# Substitutions in a minibinder against an HD domain-containing protein

The target is an HD domain-containing protein from the Patescibacteria group.

Target sequence: MEDFLKEVRKLAYGEIEKTKIPARMQVDFTTEIGKKLAKKLGANIDIVEAGTLLMDCMVGQAVNENRQKEHVQMGLEKTNELLEKSSLSEEEKENIRHCVLEHHGVEKFYSTESEICCNADCYKFISIEGFIITTRYTREMPFGDLIKLLKNKLEKKWNAISLDIVKKELTPQHQALLEVLKGLKG

Starting binder sequence: GAEETLIEAAQVYFLFGDDDDADTRRALRNKVRRFLEEEGIESDFDFDNEEADIEEIIGVRLAAVR

The predicted pose of the binder on its target:
Amino acid sequence: MEDFLKEVRKLAYGEIEKTKIPARMQVDFTTEIGKKLAKKLGANIDIVEAGTLLMDCMVGQAVNENRQKEHVQMGLEKTNELLEKSSLSEEEKENIRHCVLEHHGVEKFYSTESEICCNADCYKFISIEGFIITTRYTREMPFGDLIKLLKNKLEKKWNAISLDIVKKELTPQHQALLEVLKGLKG
Amino acid sequence: GAEETLIEAAQVYFLFGDDDDADTRRALRNKVRRFLEEEGIESDFDFDNEEADIEEIIGVRLAAVR
């Protein structure tokens, strides 16, 4: 696992350096949330770290190649390249594939780890810290367009939360962000 | 400038683009329109075309820098 995680970090942070997307601060935030959730739920912290680093790792390349709709499949292909070189069990490999495939939400998650990756992703929009980080990287977007997108994403990601501990933690923050967005024209 | 505008289009896609909804497409059209205007680049693309998908919109941006 340790050698695999070194390769995952090298891939994910290398793509950030090359394409500038995703922003390192957002990836690090989401990964730290995922690791905290894994500790609380007794899940595999290393699988969650790998999942959160891999799940959007090819977004920048997809934009550069004009293959945006394929970015999850591109990420899965890179994930499989690293998994095939690893000494991980087939169960660990399959779990990590599902962390990448399911991070946008599914009816039935493959594992606790894939569910954690999806729920950690929601923090980008529904936590106060995640919301502020997200706005930091969208400063050049027209303000009205940004506010409208944030309102829509807040609703959609709230509905994507599946873990009770996440819903409890984010409930007061979700309410605060709803009040903030009511005061903004978008 | 030009590099910052492309990075921000990729940010819009990263954060919002998987939904591929009308608001995301509109935000990307507005972003690309602003880029072309700031750079003085003319384009045949119809920025009021609500049917243009994300790949088509970003393709306009990529073509403008080549």

All structures and binding effects here are computed predictions, not measurements, and may be mistaken.

## 1. Phe14→Asn/Ile54→Asp

The predicted effect of Phe14→Asn/Ile54→Asp is strongly negative, and no reliable complex is modelled. In the starting binder, Phe14 on helix 1 lies against target Ile21, Pro22, Asp56 and Val59, a mostly nonpolar patch that a small amide probably covers poorly. Binder Ile54 has no consistent target contact, though a charge there could disturb helix 3. The starting sequence remains the working design.

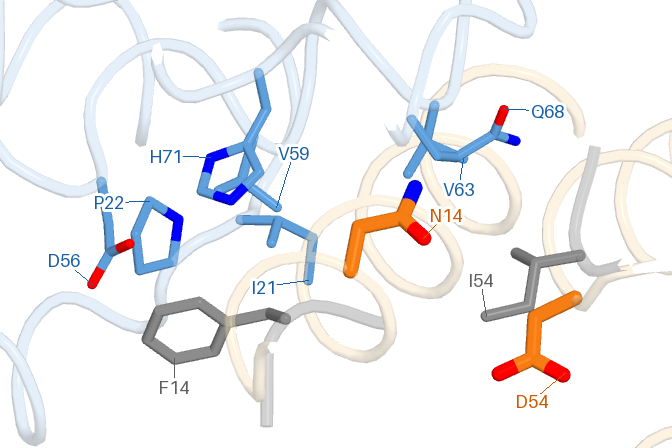
Phe14→Asn/Ile54→Asp overlaid on the earlier pose near target Ile21, Pro22, Asp56 and Val59, with old side chains gray, new ones orange and target residues blue. In every panel, a dashed line is a polar contact in that particular model; the text counts only contacts that most of the models share.

## 2. Glu8→Met/Asp18→Gln

Glu8→Met/Asp18→Gln scores far below the working design, leaving the binder without a dependable placement. Binder Glu8 hydrogen-bonds to the backbone of target Glu140 despite their like charges, and Asp18, in the loop after helix 1, hydrogen-bonds to target His71 and His104. Both carboxylates disappear at once, so either loss could be responsible. Neither substitution is kept.

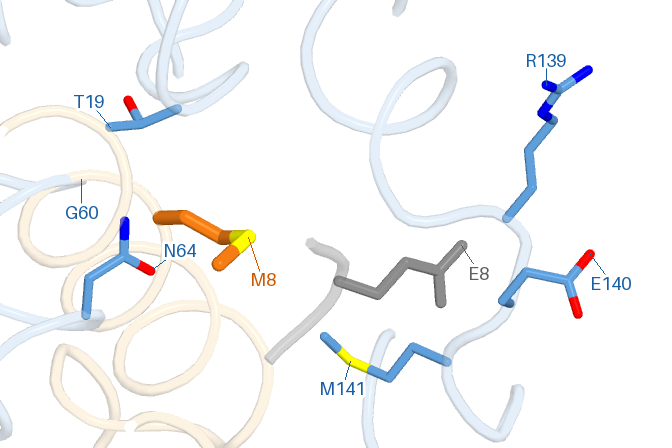
Glu8→Met superimposed on the earlier pose, beside target Arg139, Glu140 and Met141.

## 3. Gly59→Leu/Leu62→Tyr

The helix 3 pair Gly59→Leu/Leu62→Tyr is computed to be highly unfavorable and yields no trustworthy binding geometry. Binder Gly59 only grazes target Asn66, while Leu62 rests against it. Larger side chains may crowd this target loop, but the sparse original contacts do not establish a cause. The variant is dropped.

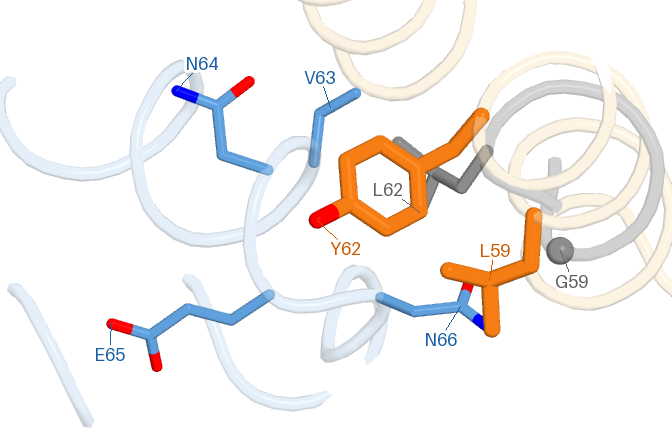
Gly59→Leu/Leu62→Tyr placed on the earlier pose, with target Val63, Asn64, Glu65 and Asn66.

## 4. Leu15→Gly

On its own, Leu15→Gly has a large negative predicted effect, and the binding mode becomes uncertain. Binder Leu15 sits against target Phe125 and Thr134, and its backbone hydrogen-bonds to target Lys153. Glycine could still offer that backbone bond, but it removes the hydrophobic side chain and tends to weaken helices. Leucine stays.

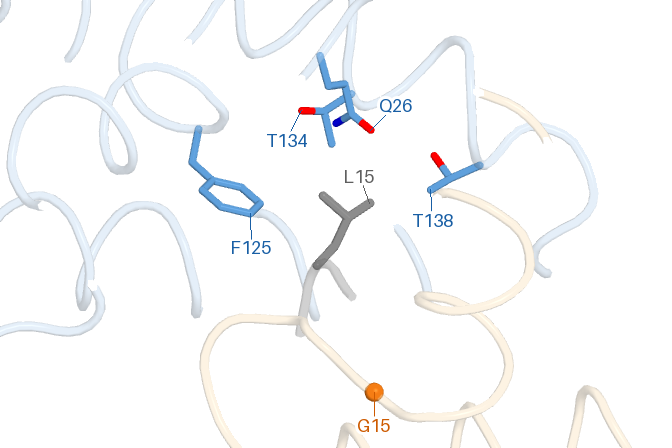
Leu15→Gly overlaid on the earlier pose, near target Gln26, Phe125, Thr134 and Thr138.

## 5. Lys31→Phe

Lys31→Phe scores above the working design. On binder helix 2, lysine contacts target Glu140, whereas phenylalanine reaches both Glu140 and Met141. Aromatic rings pair well with methionine, and the added nonpolar contact plausibly explains the gain. Elsewhere, binder Glu8 gains contact with target Tyr137 and Thr138, while Ala10 loses target Val63 and Asp53 loses its salt bridge to target Lys69. Phe31 is carried forward.

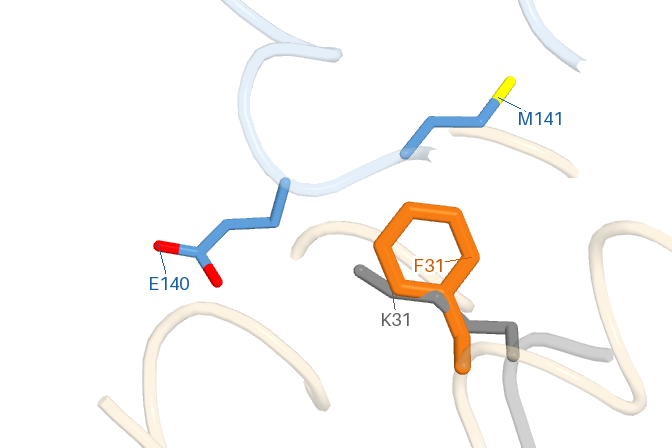
Lys31→Phe beside target Glu140 and Met141.

## 6. Asp19→Ala/Ala27→Gly

For Asp19→Ala/Ala27→Gly, the predicted effect is sharply negative, with no well-defined complex. Binder Asp19 forms salt bridges from its loop to target Lys153 and Lys156, which alanine cannot do. Binder Ala27 only brushes target Asp145 and Leu149, but glycine could loosen helix 2. Lost charge pairing and lower helix stability are both possible causes, and the working design is unchanged.

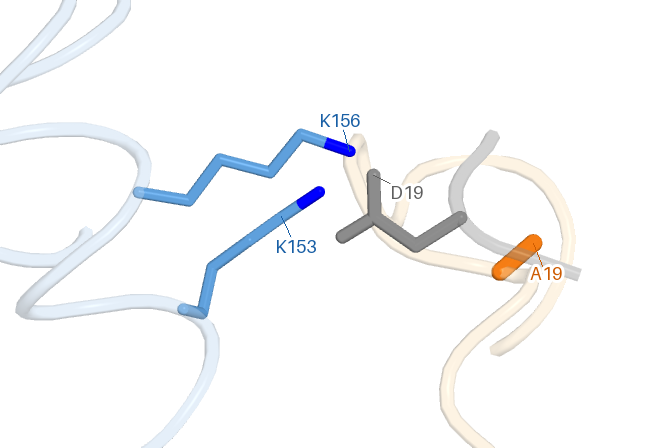
Asp19→Ala superimposed on the earlier pose, with target Lys153 and Lys156.

## 7. Phe14→Tyr/Asn30→His

Phe14→Tyr/Asn30→His is computed to be favorable. Binder Tyr14 keeps the ring's contacts with target Pro22, Asp56 and Val59, adds Ile21, Gln26 and Lys124, and hydrogen-bonds to Lys124. Together with variant 1, this suggests that the site suits an aromatic ring, with room for a polar tip.

On helix 2, binder His30 trades the asparagine's hydrogen bond to target Asp145 for contact with target Pro142, and binder Arg34 gains a salt bridge to target Glu140. The share due to each substitution is unknown, and both enter the working design.

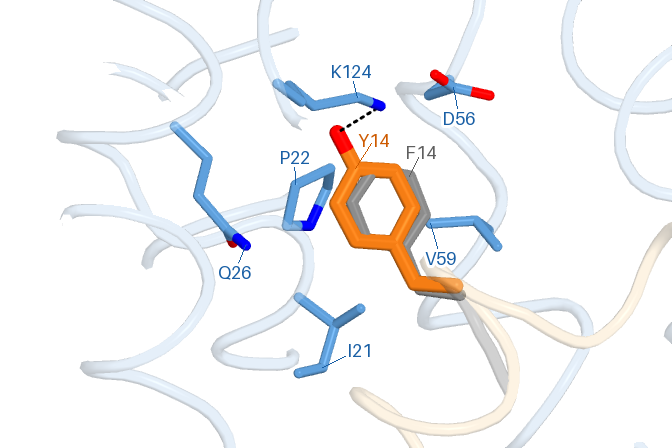
Phe14→Tyr among target Ile21, Pro22, Gln26, Asp56, Val59 and Lys124.

## 8. Val32→Ala/Ala52→Pro

Val32→Ala/Ala52→Pro scores about level with the working design. Neither binder position, on helix 2 and in a loop respectively, engages the target consistently before or after, which fits the neutral result. Binder Tyr14 loses contact with target Gln26 at no evident cost. The pair is not adopted.

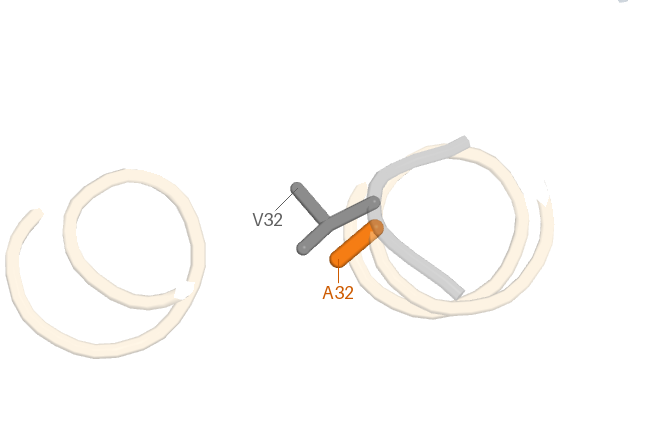
Val32→Ala, with no target residue near enough to be shown.

## 9. Phe16→Leu

The single substitution Phe16→Leu is computed to be very unfavorable, and the binder no longer docks convincingly. Binder Phe16, at the end of helix 1, nestles against target Leu149, Leu150 and Lys153. Leucine is also hydrophobic, so the site probably needs the ring's size or flat shape as well. Phenylalanine is retained.

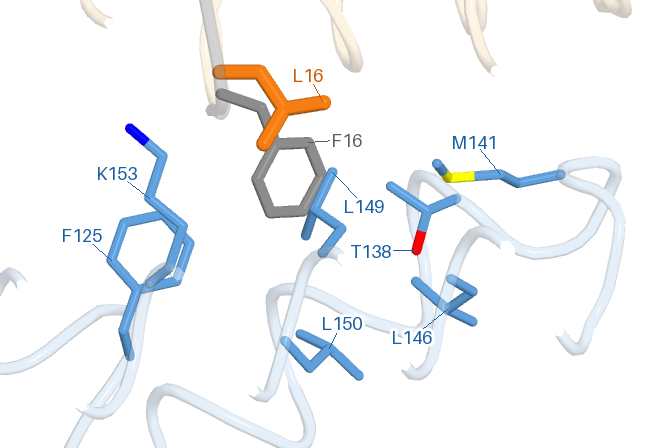
Phe16→Leu near target Phe125, Met141, Leu146, Leu149, Leu150 and Lys153.

## 10. Ala10→Tyr/Arg61→Ala

The predicted effect of Ala10→Tyr/Arg61→Ala is roughly neutral. Binder Tyr10 keeps the alanine's contact with target Ile21, extends to Val63 and Asn64, and hydrogen-bonds to Asn64. Binder Ala61 gives up the arginine's hydrogen bond to the target Val63 backbone. Binder Ile58 and Leu62 gain contacts, but Gln11 and Tyr14 lose theirs with target Gln26, as does Tyr13 with target His71. Gains and losses may cancel, and the working design stands.

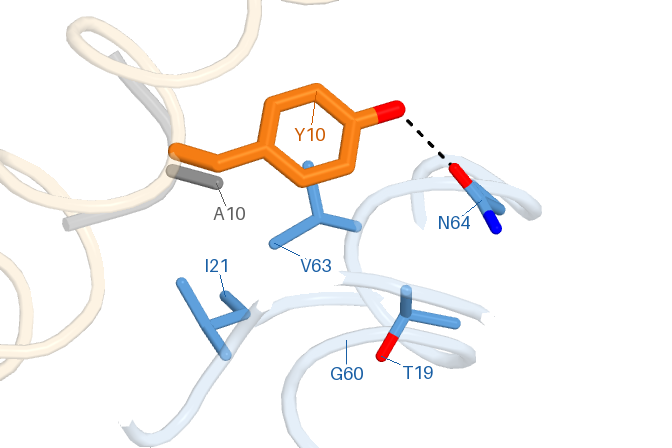
Ala10→Tyr with target Ile21, Val63 and Asn64.

## 11. Arg26→Ala/Arg61→Phe

Arg26→Ala/Arg61→Phe scores far above the working design, although neither new side chain makes a lasting target contact. Binder Arg26 forms a salt bridge with target Asp145 but also lies near the like-charged target Lys148. Alanine removes both interactions, and Phe61 gives up the hydrogen bond to the target Val63 backbone.

Relief of repulsion may let the binder settle differently: its Phe16 gains target Leu146, and its Ala27 gains target Asp145 and Leu149. Some contacts lapse, including the salt bridge from binder Asp19 to target Lys153. The contacts do not fully explain so large a gain or assign it to one substitution. Both are carried forward.

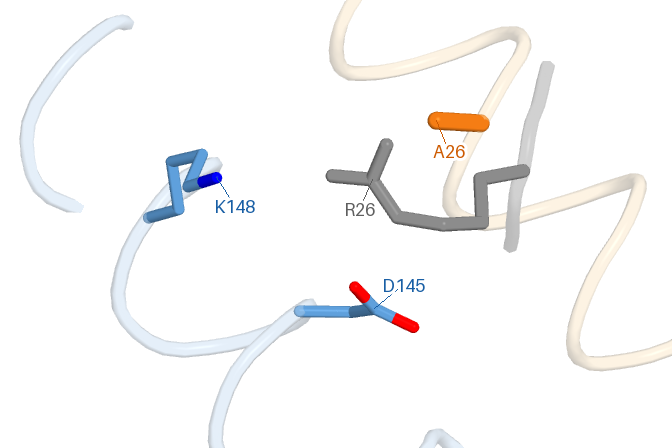
Arg26→Ala beside target Asp145 and Lys148.

## 12. Gln11→Asn/Arg66→Asn

Gln11→Asn/Arg66→Asn has a strongly negative predicted effect. Binder Gln11 lies against target Ile21 and Tyr137 and hydrogen-bonds to Gln26, whereas the shorter asparagine only bonds to the Tyr137 backbone. At the binder's C-terminus, Asn66 loses the arginine's hydrogen bond to the target Asn64 backbone. Binder Glu8 also loses its bond to target Glu140. Reduced reach at either substituted position could account for the decline, and the variant is discarded.

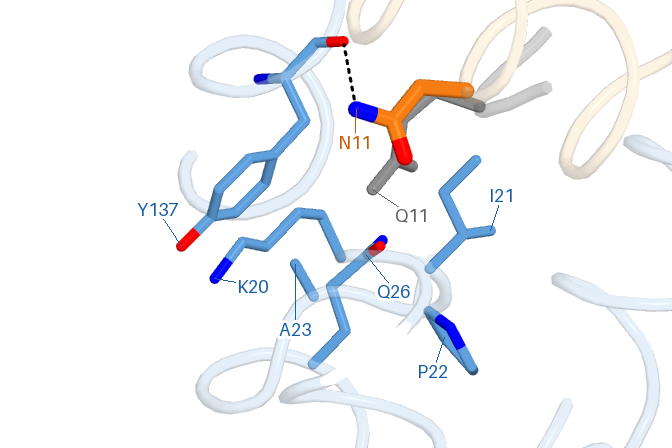
Gln11→Asn near target Ile21, Gln26 and Tyr137.

## 13. Asp23→Asn/Arg34→Ser

Asp23→Asn/Arg34→Ser, both on helix 2, scores below the working design. Binder Asp23 contacts target Lys148 and hydrogen-bonds to Asn152, while the neutral asparagine only skims Leu149 and Asn152. Binder Arg34 bonds to the target Glu140 backbone and leans on Pro142, and serine does neither. The helix thus appears to lose its hold at both ends, so the pair is not kept.

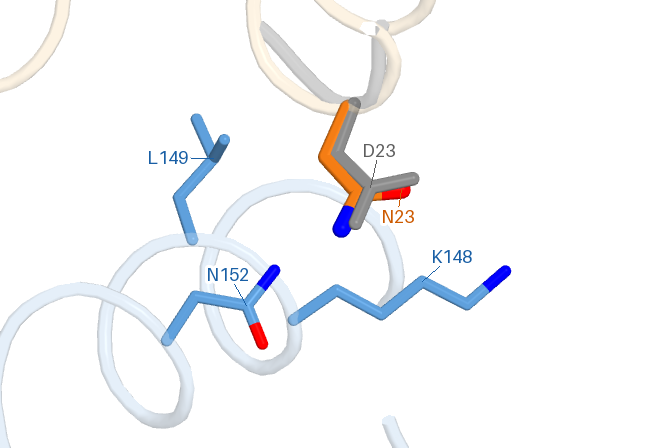
Asp23→Asn with target Lys148, Leu149 and Asn152.

## 14. Asp18→Glu/Thr24→Ala

Asp18→Glu/Thr24→Ala is computed to be markedly unfavorable. Binder Glu18 keeps the contact with target His104 and even adds a hydrogen bond to it and a salt bridge to target Lys153. Binder position 24 stays in marginal contact with target Leu149. However, binder Tyr14 loses target Ile21 and Lys124, so the longer acid may shift helix 1. Variant 2 also lengthens residue 18, but neither variant isolates that change. Asp18 and Thr24 remain.

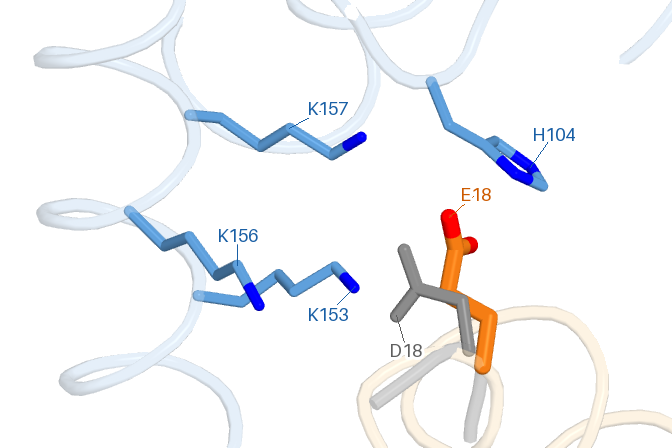
Asp18→Glu near target His104, Lys153 and Lys156.

## 15. Leu15→Asn

Leu15→Asn scores far below the working design. Binder Asn15 keeps the contact with target Phe125 and the backbone bond to Lys153, and adds a hydrogen bond to Gln26, but loses Thr134. Binder Tyr14 also loses target Ile21. Since glycine fares poorly here too, the site probably requires nonpolar bulk, for which a new hydrogen bond does not compensate. Leu15 is retained.

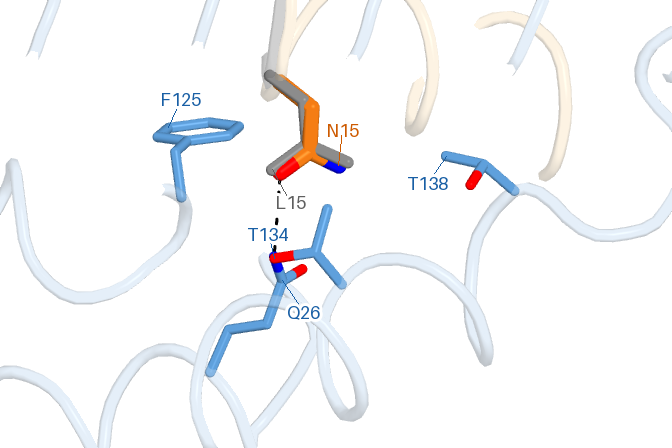
Leu15→Asn among target Gln26, Phe125, Thr134 and Thr138.

## Final design and target preferences

The best design is variant 11, which carries Phe14→Tyr/Arg26→Ala/Asn30→His/Lys31→Phe/Arg61→Phe. It scores far above the starting binder, and its interface is modelled with confidence.

Final binder sequence: GAEETLIEAAQVYYLFGDDDDADTRAALRHFVRRFLEEEGIESDFDFDNEEADIEEIIGVFLAAVR

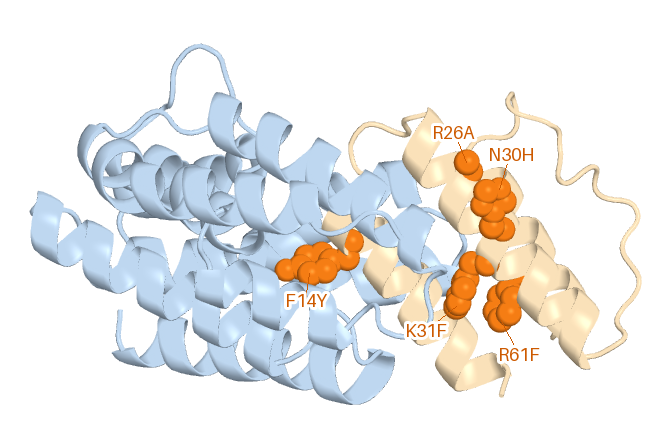
The final complex, with the target pale blue, the binder pale orange and side chains that differ from the start as orange spheres.

The predictions favor an aromatic and hydrophobic cluster on binder helix 1. Single substitutions support leucine at position 15, against target Phe125 and Thr134, and phenylalanine at 16, against target Leu146, Leu149 and Leu150. They also support phenylalanine at 31 on helix 2, beside target Met141. With less direct evidence, position 14 suits tyrosine, which covers target Ile21, Pro22 and Val59 and bonds to Lys124. Binder Tyr13 contacts target Val59, Val63, Gln68 and His71 but is untested.

Around this cluster, paired substitutions suggest keeping the binder's polar side chains: Glu8 and Arg34 at the target Glu140 backbone, Gln11 at target Gln26, Asp18 at target His104, Asp19 at target Lys156, and Asp23 at target Lys148 and Asn152. A small neutral residue at position 26, near target Lys148, also appears suitable.

The predictions disfavor smaller or polar replacements in the hydrophobic cluster and, more tentatively, removing the binder's interface acids, lengthening its residue 18 or adding bulk at its positions 59 and 62. Extra hydrogen bonds tend not to help when the nonpolar contacts of helix 1 are lost along the way.